Researcher: A tryptophan sits among charged side chains on a helical face of our target, the bacterial transcription elongation factor GreA.

The target sequence is MKKPVYLTPEGLKRLQDELNHLKTVKRQEISQDFEQALEEGDLRENAGYDEARRAMWQNEARIAQLEDLLSRAVVVEGNGTFETVALGCQVELETEAGERLSLSIVGSHEADIFSGKISDESPLGQALLGKKVGDVVEIKGKRGAQVYTILEIKPL

The starting 64-residue minibinder is MRRKRWEDMTPEERRRERRRASIREMLDYLRRILADDMRANGGSAEFGPAERRLYERLLRLLRQ

Co-folded model of the target and the binder:
């Protein structure tokens, strides 16, 4: 039996909405992309066909990932801090420079870095998931490692 | 043997078989989507509009 994944009610809804979007809107877009590629004739060296195939594989992989996560989901309700970073949480981080940063961990469909919403699939999202208050996470960037310390985990 | 091997095909025959393989790949994808949706929805599912158009077009192309 795989380990349960703890989600807030909001986190659960966000994952369900992303799954539905990928299974409906995104699959339709991929089918349209394949249809367009067929109109170009020879598929052997067709960039449109290759792009549609890549999108198909990426989308179906995310769907499988979401279905696995949802199959293991345990919804927790709480008014206080959470013990572990989960999808649907807000985390307070501190940089090496001592600056505080507040980020929400959401599904890829909702990600928007300008509003502080990072994807559970992003490098930082993946590094944060499963961590506890006081843990340090490191992300490799173009200018070297970026190090964050988790100060607080709270619901959205 | 009656079946042609890949090595014995002309360049034109190889191009045609590659195209047909791509068409079958897309058909397999669409059939997998439908099967997955049937399992998720208790045995009932239908293609969306773009998926249906693609499916029907692919079947026609494969018969040519």
């Amino acid at each position: 039996m795989k380990k349960p994944v703890y989600l807030t009610p909001e986190g659960l809804k966000r994952l369900q909405d992303e799954l539905n979007h990928l299974k409906t809107v995104k699959r339709q877009e991929i089918s349209q992309d394949f249809e367009q590629a067929l109109e170009e004739g020879d598929l052997r060296e067709n960039a449109g066909y290759d792009e549609a195939r890549r999108a198909m594989w990426q989308n179906e992989a995310r769907i499988a990932q979401l279905e696995d996560l949802l199959s293991r989901a345990v919804v927790v309700e709480g008014n206080g801090t959470f013990e572990t970073v989960a999808l649907g949480c807000q985390v307070e981080l501190e940089t090496e420079a001592g600056e505080r940063l507040s980020l929400s961990i959401v599904g890829s469909h909702e990600a928007d870095i300008f509003s502080g919403k990072i994807s559970d699939e992003s490098p930082l999202g993946q590094a944060l998931l499963g961590k506890k208050v006081g843990d340090v996470v490191e992300i490799k960037g173009k200018r070297g490692a970026q190090v964050y310390t988790i100060l607080e985990i709270k619901p959205l | 043997m009656r079946r042609k091997r890949w090595e014995d095909m002309t360049p034109e025959e190889r191009r045609r078989e590659r195209r047909r393989a791509s068409i079958r790949e897309m058909l397999d994808y669409l059939r997998r989507i439908l099967a997955d949706d049937m399992r998720a929805n208790g045995g009932s599912a239908e293609f969306g509009p773009a998926e249906r158009r693609l499916y029907e077009r692919l079947l026609r192309l494969l018969r040519q």

Modeller: The structures and binding effects here, however plausible, are computed and not measured. The binder lays two helices against GreA, and each round edits the best design so far.

Researcher: Does P11E+S22N weaken or strengthen the grip?

Modeller: It is predicted to weaken it, so we drop it. Like the serine, binder Asn22 lies against target Tyr49, and it adds a hydrogen bond to the backbone of target Leu43. However, binder Arg18 leaves target Arg44. Position 11 has no steady contact either way.

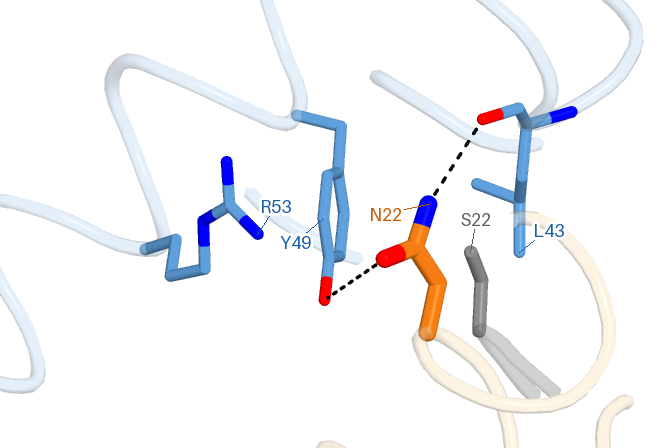
S22N near target Leu43, Tyr49 and Arg53, with the old side chain gray, the new one orange and target residues blue. These views use one predicted model apiece and draw its polar contacts as dashes; a bond that most other predictions lack is treated as absent in the text.

Researcher: What does A50E+L54Y do to affinity?

Modeller: Predicted affinity falls sharply, and no reliable pose emerges. Binder Ala50 fits against target Gln28 and Gln32, and Leu54 against target Ser31, Phe34 and Glu35. Larger, more polar replacements may not fit there.

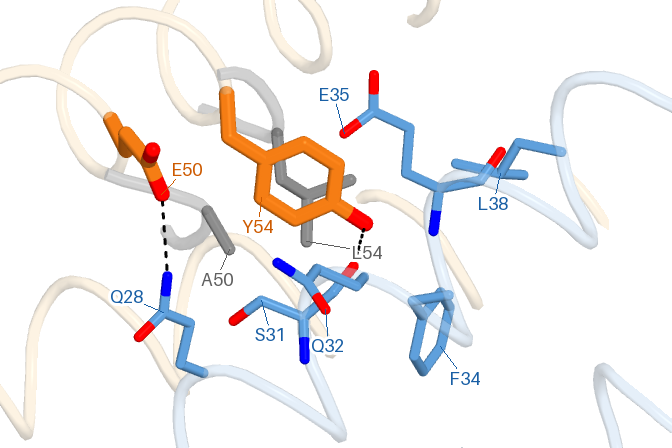
A50E+L54Y near target Gln28, Ser31, Gln32, Phe34 and Glu35.

Researcher: Is Y29M+E51V a gain, a loss or neutral?

Modeller: A predicted loss. Binder Met29 keeps target Met56 and Glu60 and adds Trp57, but gives up the tyrosine's contacts with Ile30 and Phe34. Binder Val51 cannot make the glutamate's hydrogen bond to target Gln28. Either could matter.

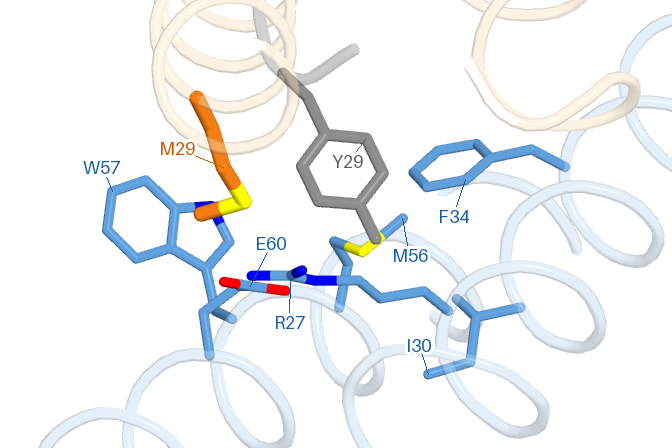
Y29M near target Ile30, Phe34, Met56, Trp57 and Glu60.

Researcher: Does I33E+L54E weaken the interaction?

Modeller: Yes, severely in the prediction, which cannot place the binder with confidence. Binder Ile33 rests on target Arg27, and Leu54 on Phe34. Both become charged, and Glu54 would probably be repelled by target Glu35.

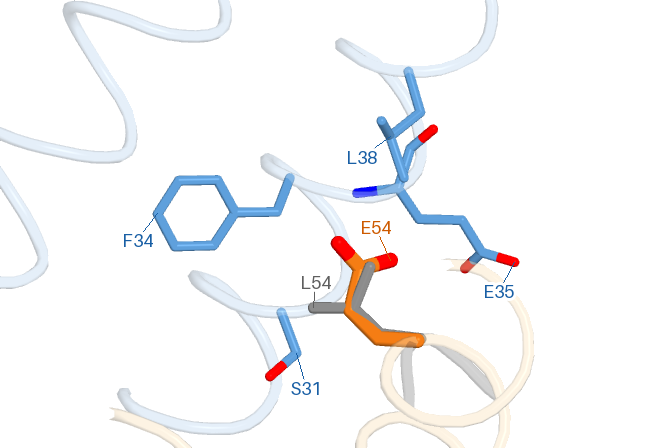
L54E laid onto the earlier pose, near target Ser31, Phe34, Glu35 and Leu38.

Researcher: How does R18D+L58D look for binding?

Modeller: Very poor, as modelled, with no dependable pose. Binder Asp18 might complement target Arg44, but Asp58 puts a charge where leucine covers the hydrophobic target Leu38. Aspartate also suits helices badly.

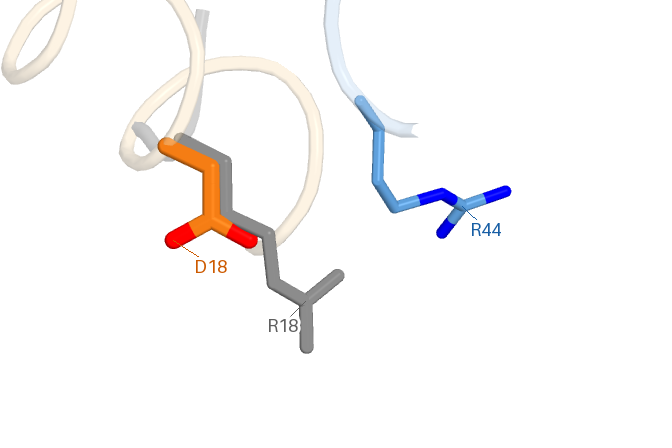
R18D laid onto the earlier pose, near target Arg44.

Researcher: What happens to the grip with R19N+M38Q?

Modeller: The predicted grip strengthens, and both edits carry forward. Binder Arg19 only brushes target Gly41, whereas Asn19 nestles against target Leu43 and hydrogen-bonds to its backbone. A short amide seems to suit this loop, though the effect is not isolated from binder position 38, which makes no steady contact.

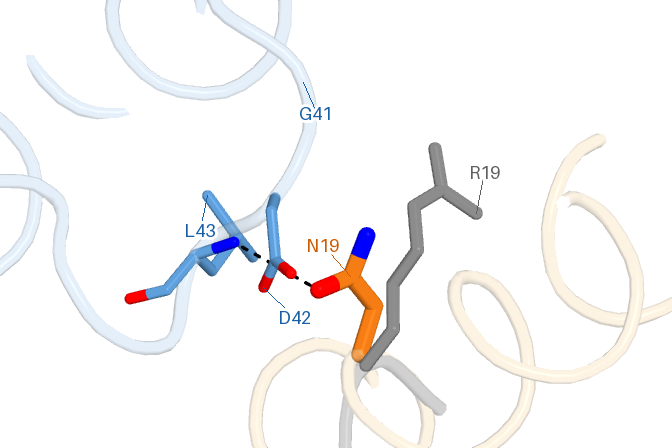
R19N near target Gly41, Asp42 and Leu43.

Researcher: How does Y29F+L61V affect affinity?

Modeller: Computed affinity drops a long way. Binder Phe29 keeps target Met56 and Glu60 and adds Trp57, but the shorter Val61 no longer reaches target Leu38. Binder Asn19's hydrogen bond and Glu25's salt bridge to target Arg53 also disappear.

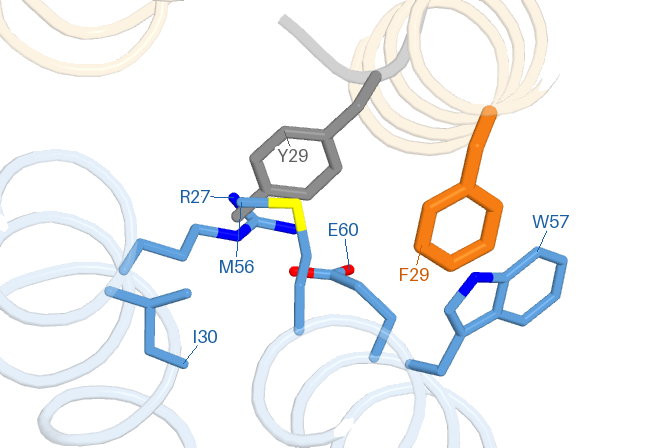
Y29F near target Met56, Trp57 and Glu60.

Researcher: How would you label E25D+E51I?

Modeller: A large predicted loss, with a shifted pose. Binder Asp25, one carbon shorter, loses the salt bridge to target Arg53, and Ile51 loses the hydrogen bond to target Gln28. Both reach and polarity seem to count.

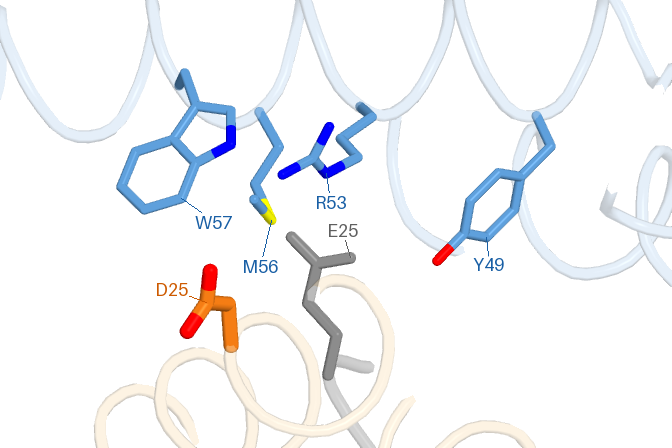
E25D near target Tyr49, Arg53 and Trp57.

Researcher: Is the interaction weaker with M1N+Y29W?

Modeller: No, it is predicted to tighten, so we keep both. Binder Tyr29 by now touches only target Met56 and Glu60. Trp29 also spans Arg27, Ile30 and Phe34, and hydrogen-bonds to Glu60. Its broad ring and NH donor are the likely cause, since binder residue 1 stays clear of the target.

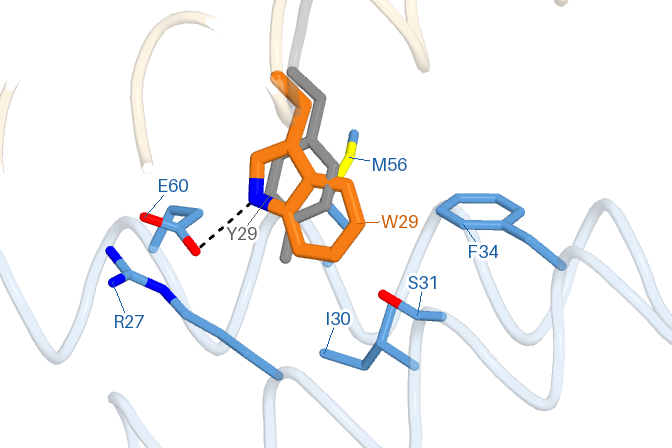
Y29W near target Arg27, Ile30, Phe34, Met56 and Glu60.

Researcher: What is the outlook for I33Q+E51D?

Modeller: Predicted binding deteriorates badly. Binder Gln33 still meets target Arg27, as isoleucine does, but Asp51 loses target Gln28 and merely grazes Ser31. The charge is preserved, so length may be what position 51 lacks.

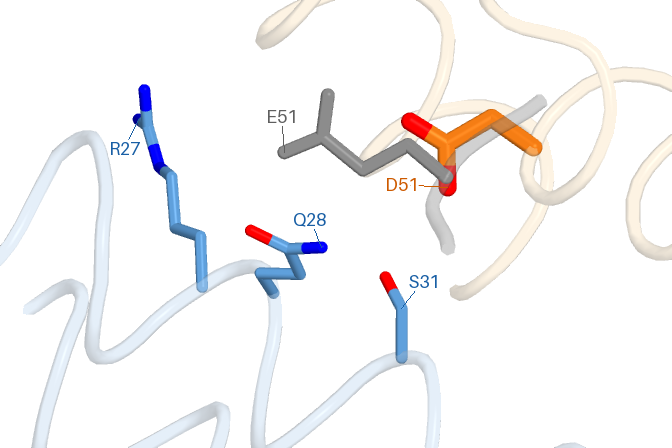
E51D near target Arg27, Gln28 and Ser31.

Researcher: Does R14Q+S44I change the grip?

Modeller: The modelled grip is essentially unchanged. Neither binder position touches the target steadily, before or after, and we keep neither edit.

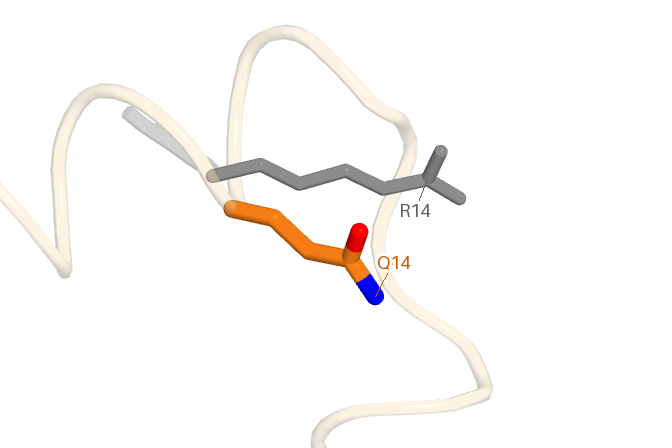
R14Q with the old binder laid onto the new pose and no target residue close enough to draw.

Researcher: What is the effect of R18E+E51D on affinity?

Modeller: Expected affinity decreases. Binder Arg18 has a salt bridge to target Asp42 by this stage, while Glu18 finds no steady partner. Binder Asp51 trades target Gln28 for a hydrogen bond to Ser31, and Ala50 loses its backbone bond to Gln28.

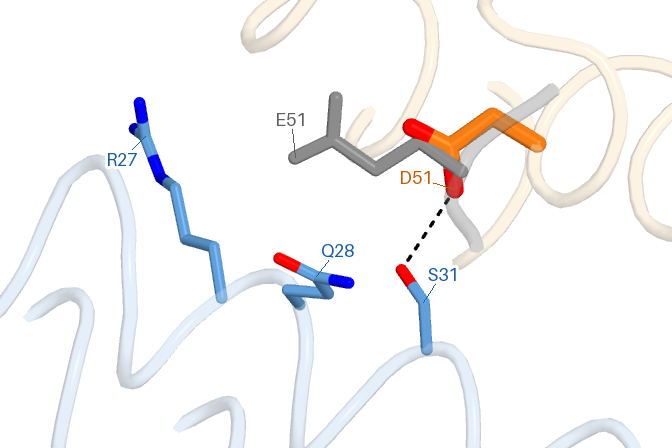
E51D near target Arg27, Gln28 and Ser31.

Researcher: Gain, loss or neutral for W29M+G48H?

Modeller: A heavy predicted loss. Binder Met29 picks up target Trp57 but surrenders Arg27, Ile30, Phe34 and the hydrogen bond to Glu60, which again suggests the broad ring matters. Binder His48, like the glycine, hardly meets target Gln28.

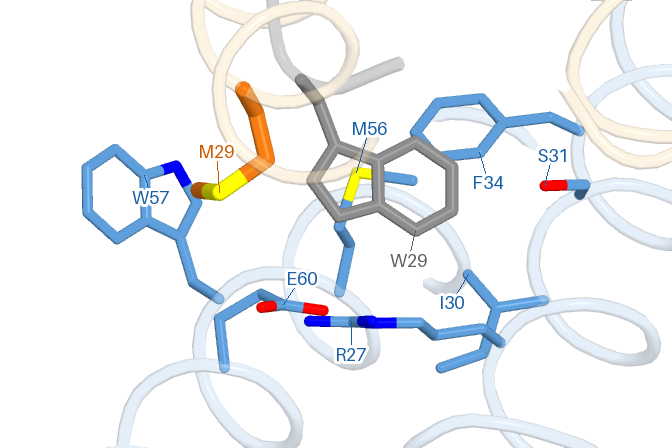
W29M near target Arg27, Ile30, Phe34, Met56, Trp57 and Glu60.

Researcher: Does A50L+L54F loosen the interaction?

Modeller: Yes, the prediction is weaker. Binder Phe54 adds target Glu35 and Leu38 to the leucine's contacts, but Leu50 loses alanine's close fit against target Gln28 and Gln32, and binder Glu51 leaves Gln28. The extra bulk may push this helix off its seat.

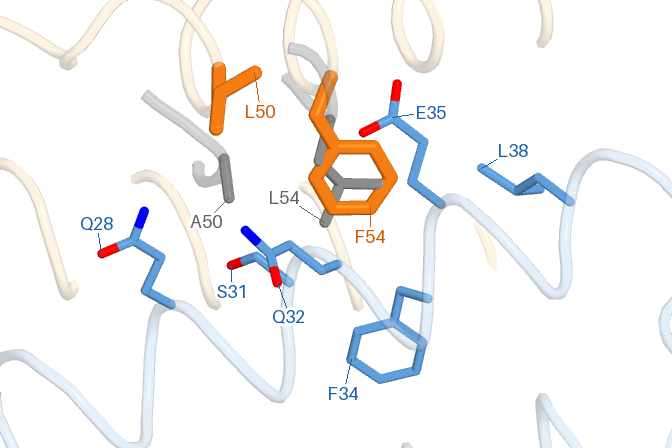
A50L+L54F near target Gln28, Gln32, Phe34, Glu35 and Leu38.

Researcher: How does binding fare with S22M+G48Q?

Modeller: It is predicted to stay about level, so neither edit is kept. Binder Met22 trades a hydrogen bond to target Tyr49 for packing on Leu43 and Arg44. Binder Gln48 bonds to the backbone of target Lys23 and Thr24 and touches Gln28, which binder Glu51 releases. These exchanges may cancel.

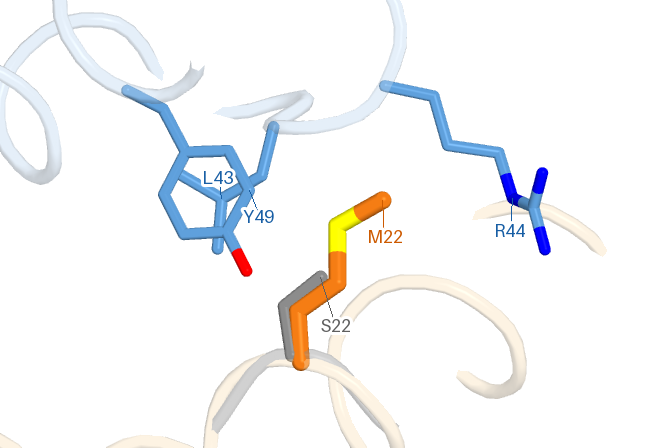
S22M near target Leu43, Arg44 and Tyr49.

Researcher: Is the grip stronger or weaker with E51N+L61A?

Modeller: Weaker, by prediction. Binder Asn51 bonds to target Ser31 instead of Gln28, and binder Ala50 loses its contacts. Binder Ala61 appears too small to reach target Leu38 as leucine does.

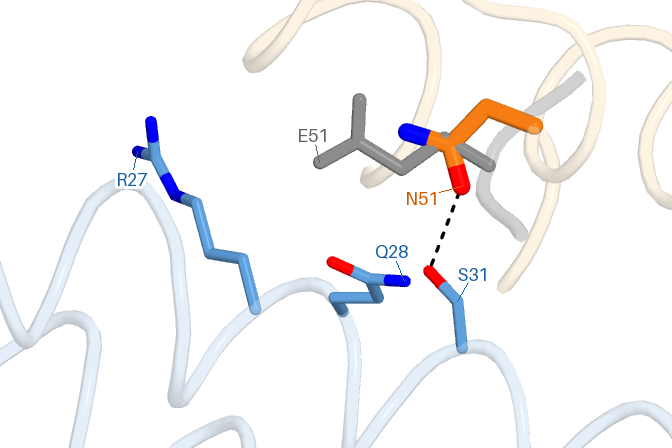
E51N near target Arg27, Gln28 and Ser31.

Researcher: Where does R18E+I23Y take affinity?

Modeller: Predicted affinity increases, and both edits stay. Binder Glu18 gives up target Asp42 but replaces a like-charge pairing with a salt bridge to target Arg44. Binder Tyr23 covers target Leu38 and Leu43, where isoleucine has no steady contact. Since R18E also appears in a losing pair, its benefit may depend on context.

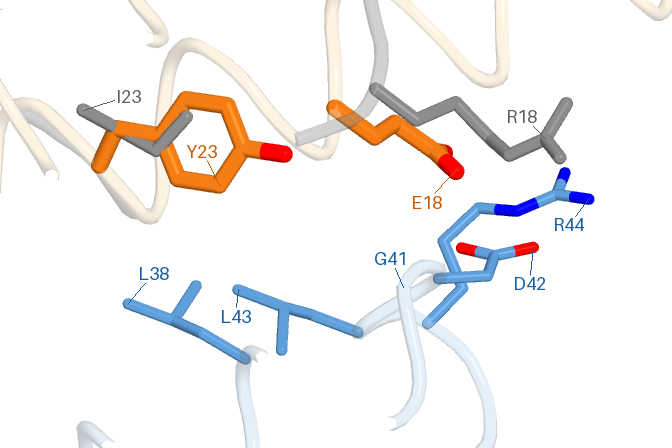
R18E+I23Y near target Leu38, Asp42, Leu43 and Arg44.

Researcher: Which design is best overall?

Modeller: The one with M1N+R18E+N19 in place of arginine, together with I23Y+Y29W+M38Q. It is predicted to bind far better than the start, through a confidently modelled interface.

Its sequence is NRRKRWEDMTPEERRREENRASYREMLDWLRRILADDQRANGGSAEFGPAERRLYERLLRLLRQ

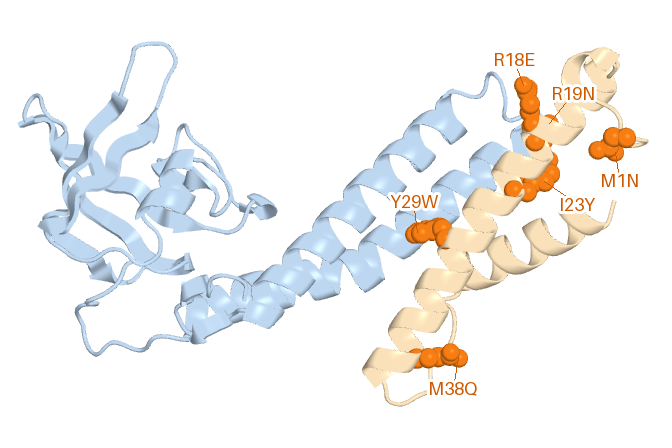
The final complex, with the target pale blue, the binder pale orange and side chains that differ from the start as orange spheres.

Researcher: What does this target want from a binder?

Modeller: The predictions favor covering its hydrophobic patches and anchoring their edges with polar groups, though paired edits leave individual credit uncertain. On the binder's first helix, that means tryptophan at 29 across target Ile30, Phe34 and Met56, and tyrosine at 23 over Leu38 and Leu43. Binder Asn19 holds the target loop, while Glu18 and Glu25 pair with target Arg44 and Arg53.

On the second helix, they favor a small Ala50 and a long, polar Glu51 at target Gln28, with leucines at 54, 58 and 61 along the face bearing target Phe34 and Leu38. Binder Arg53 and Arg57 complement target Glu35 and Glu39. The changes they disfavor are acids replacing hydrophobic contacts, extra bulk at 50 and 54, and smaller side chains at 25, 29, 51 and 61.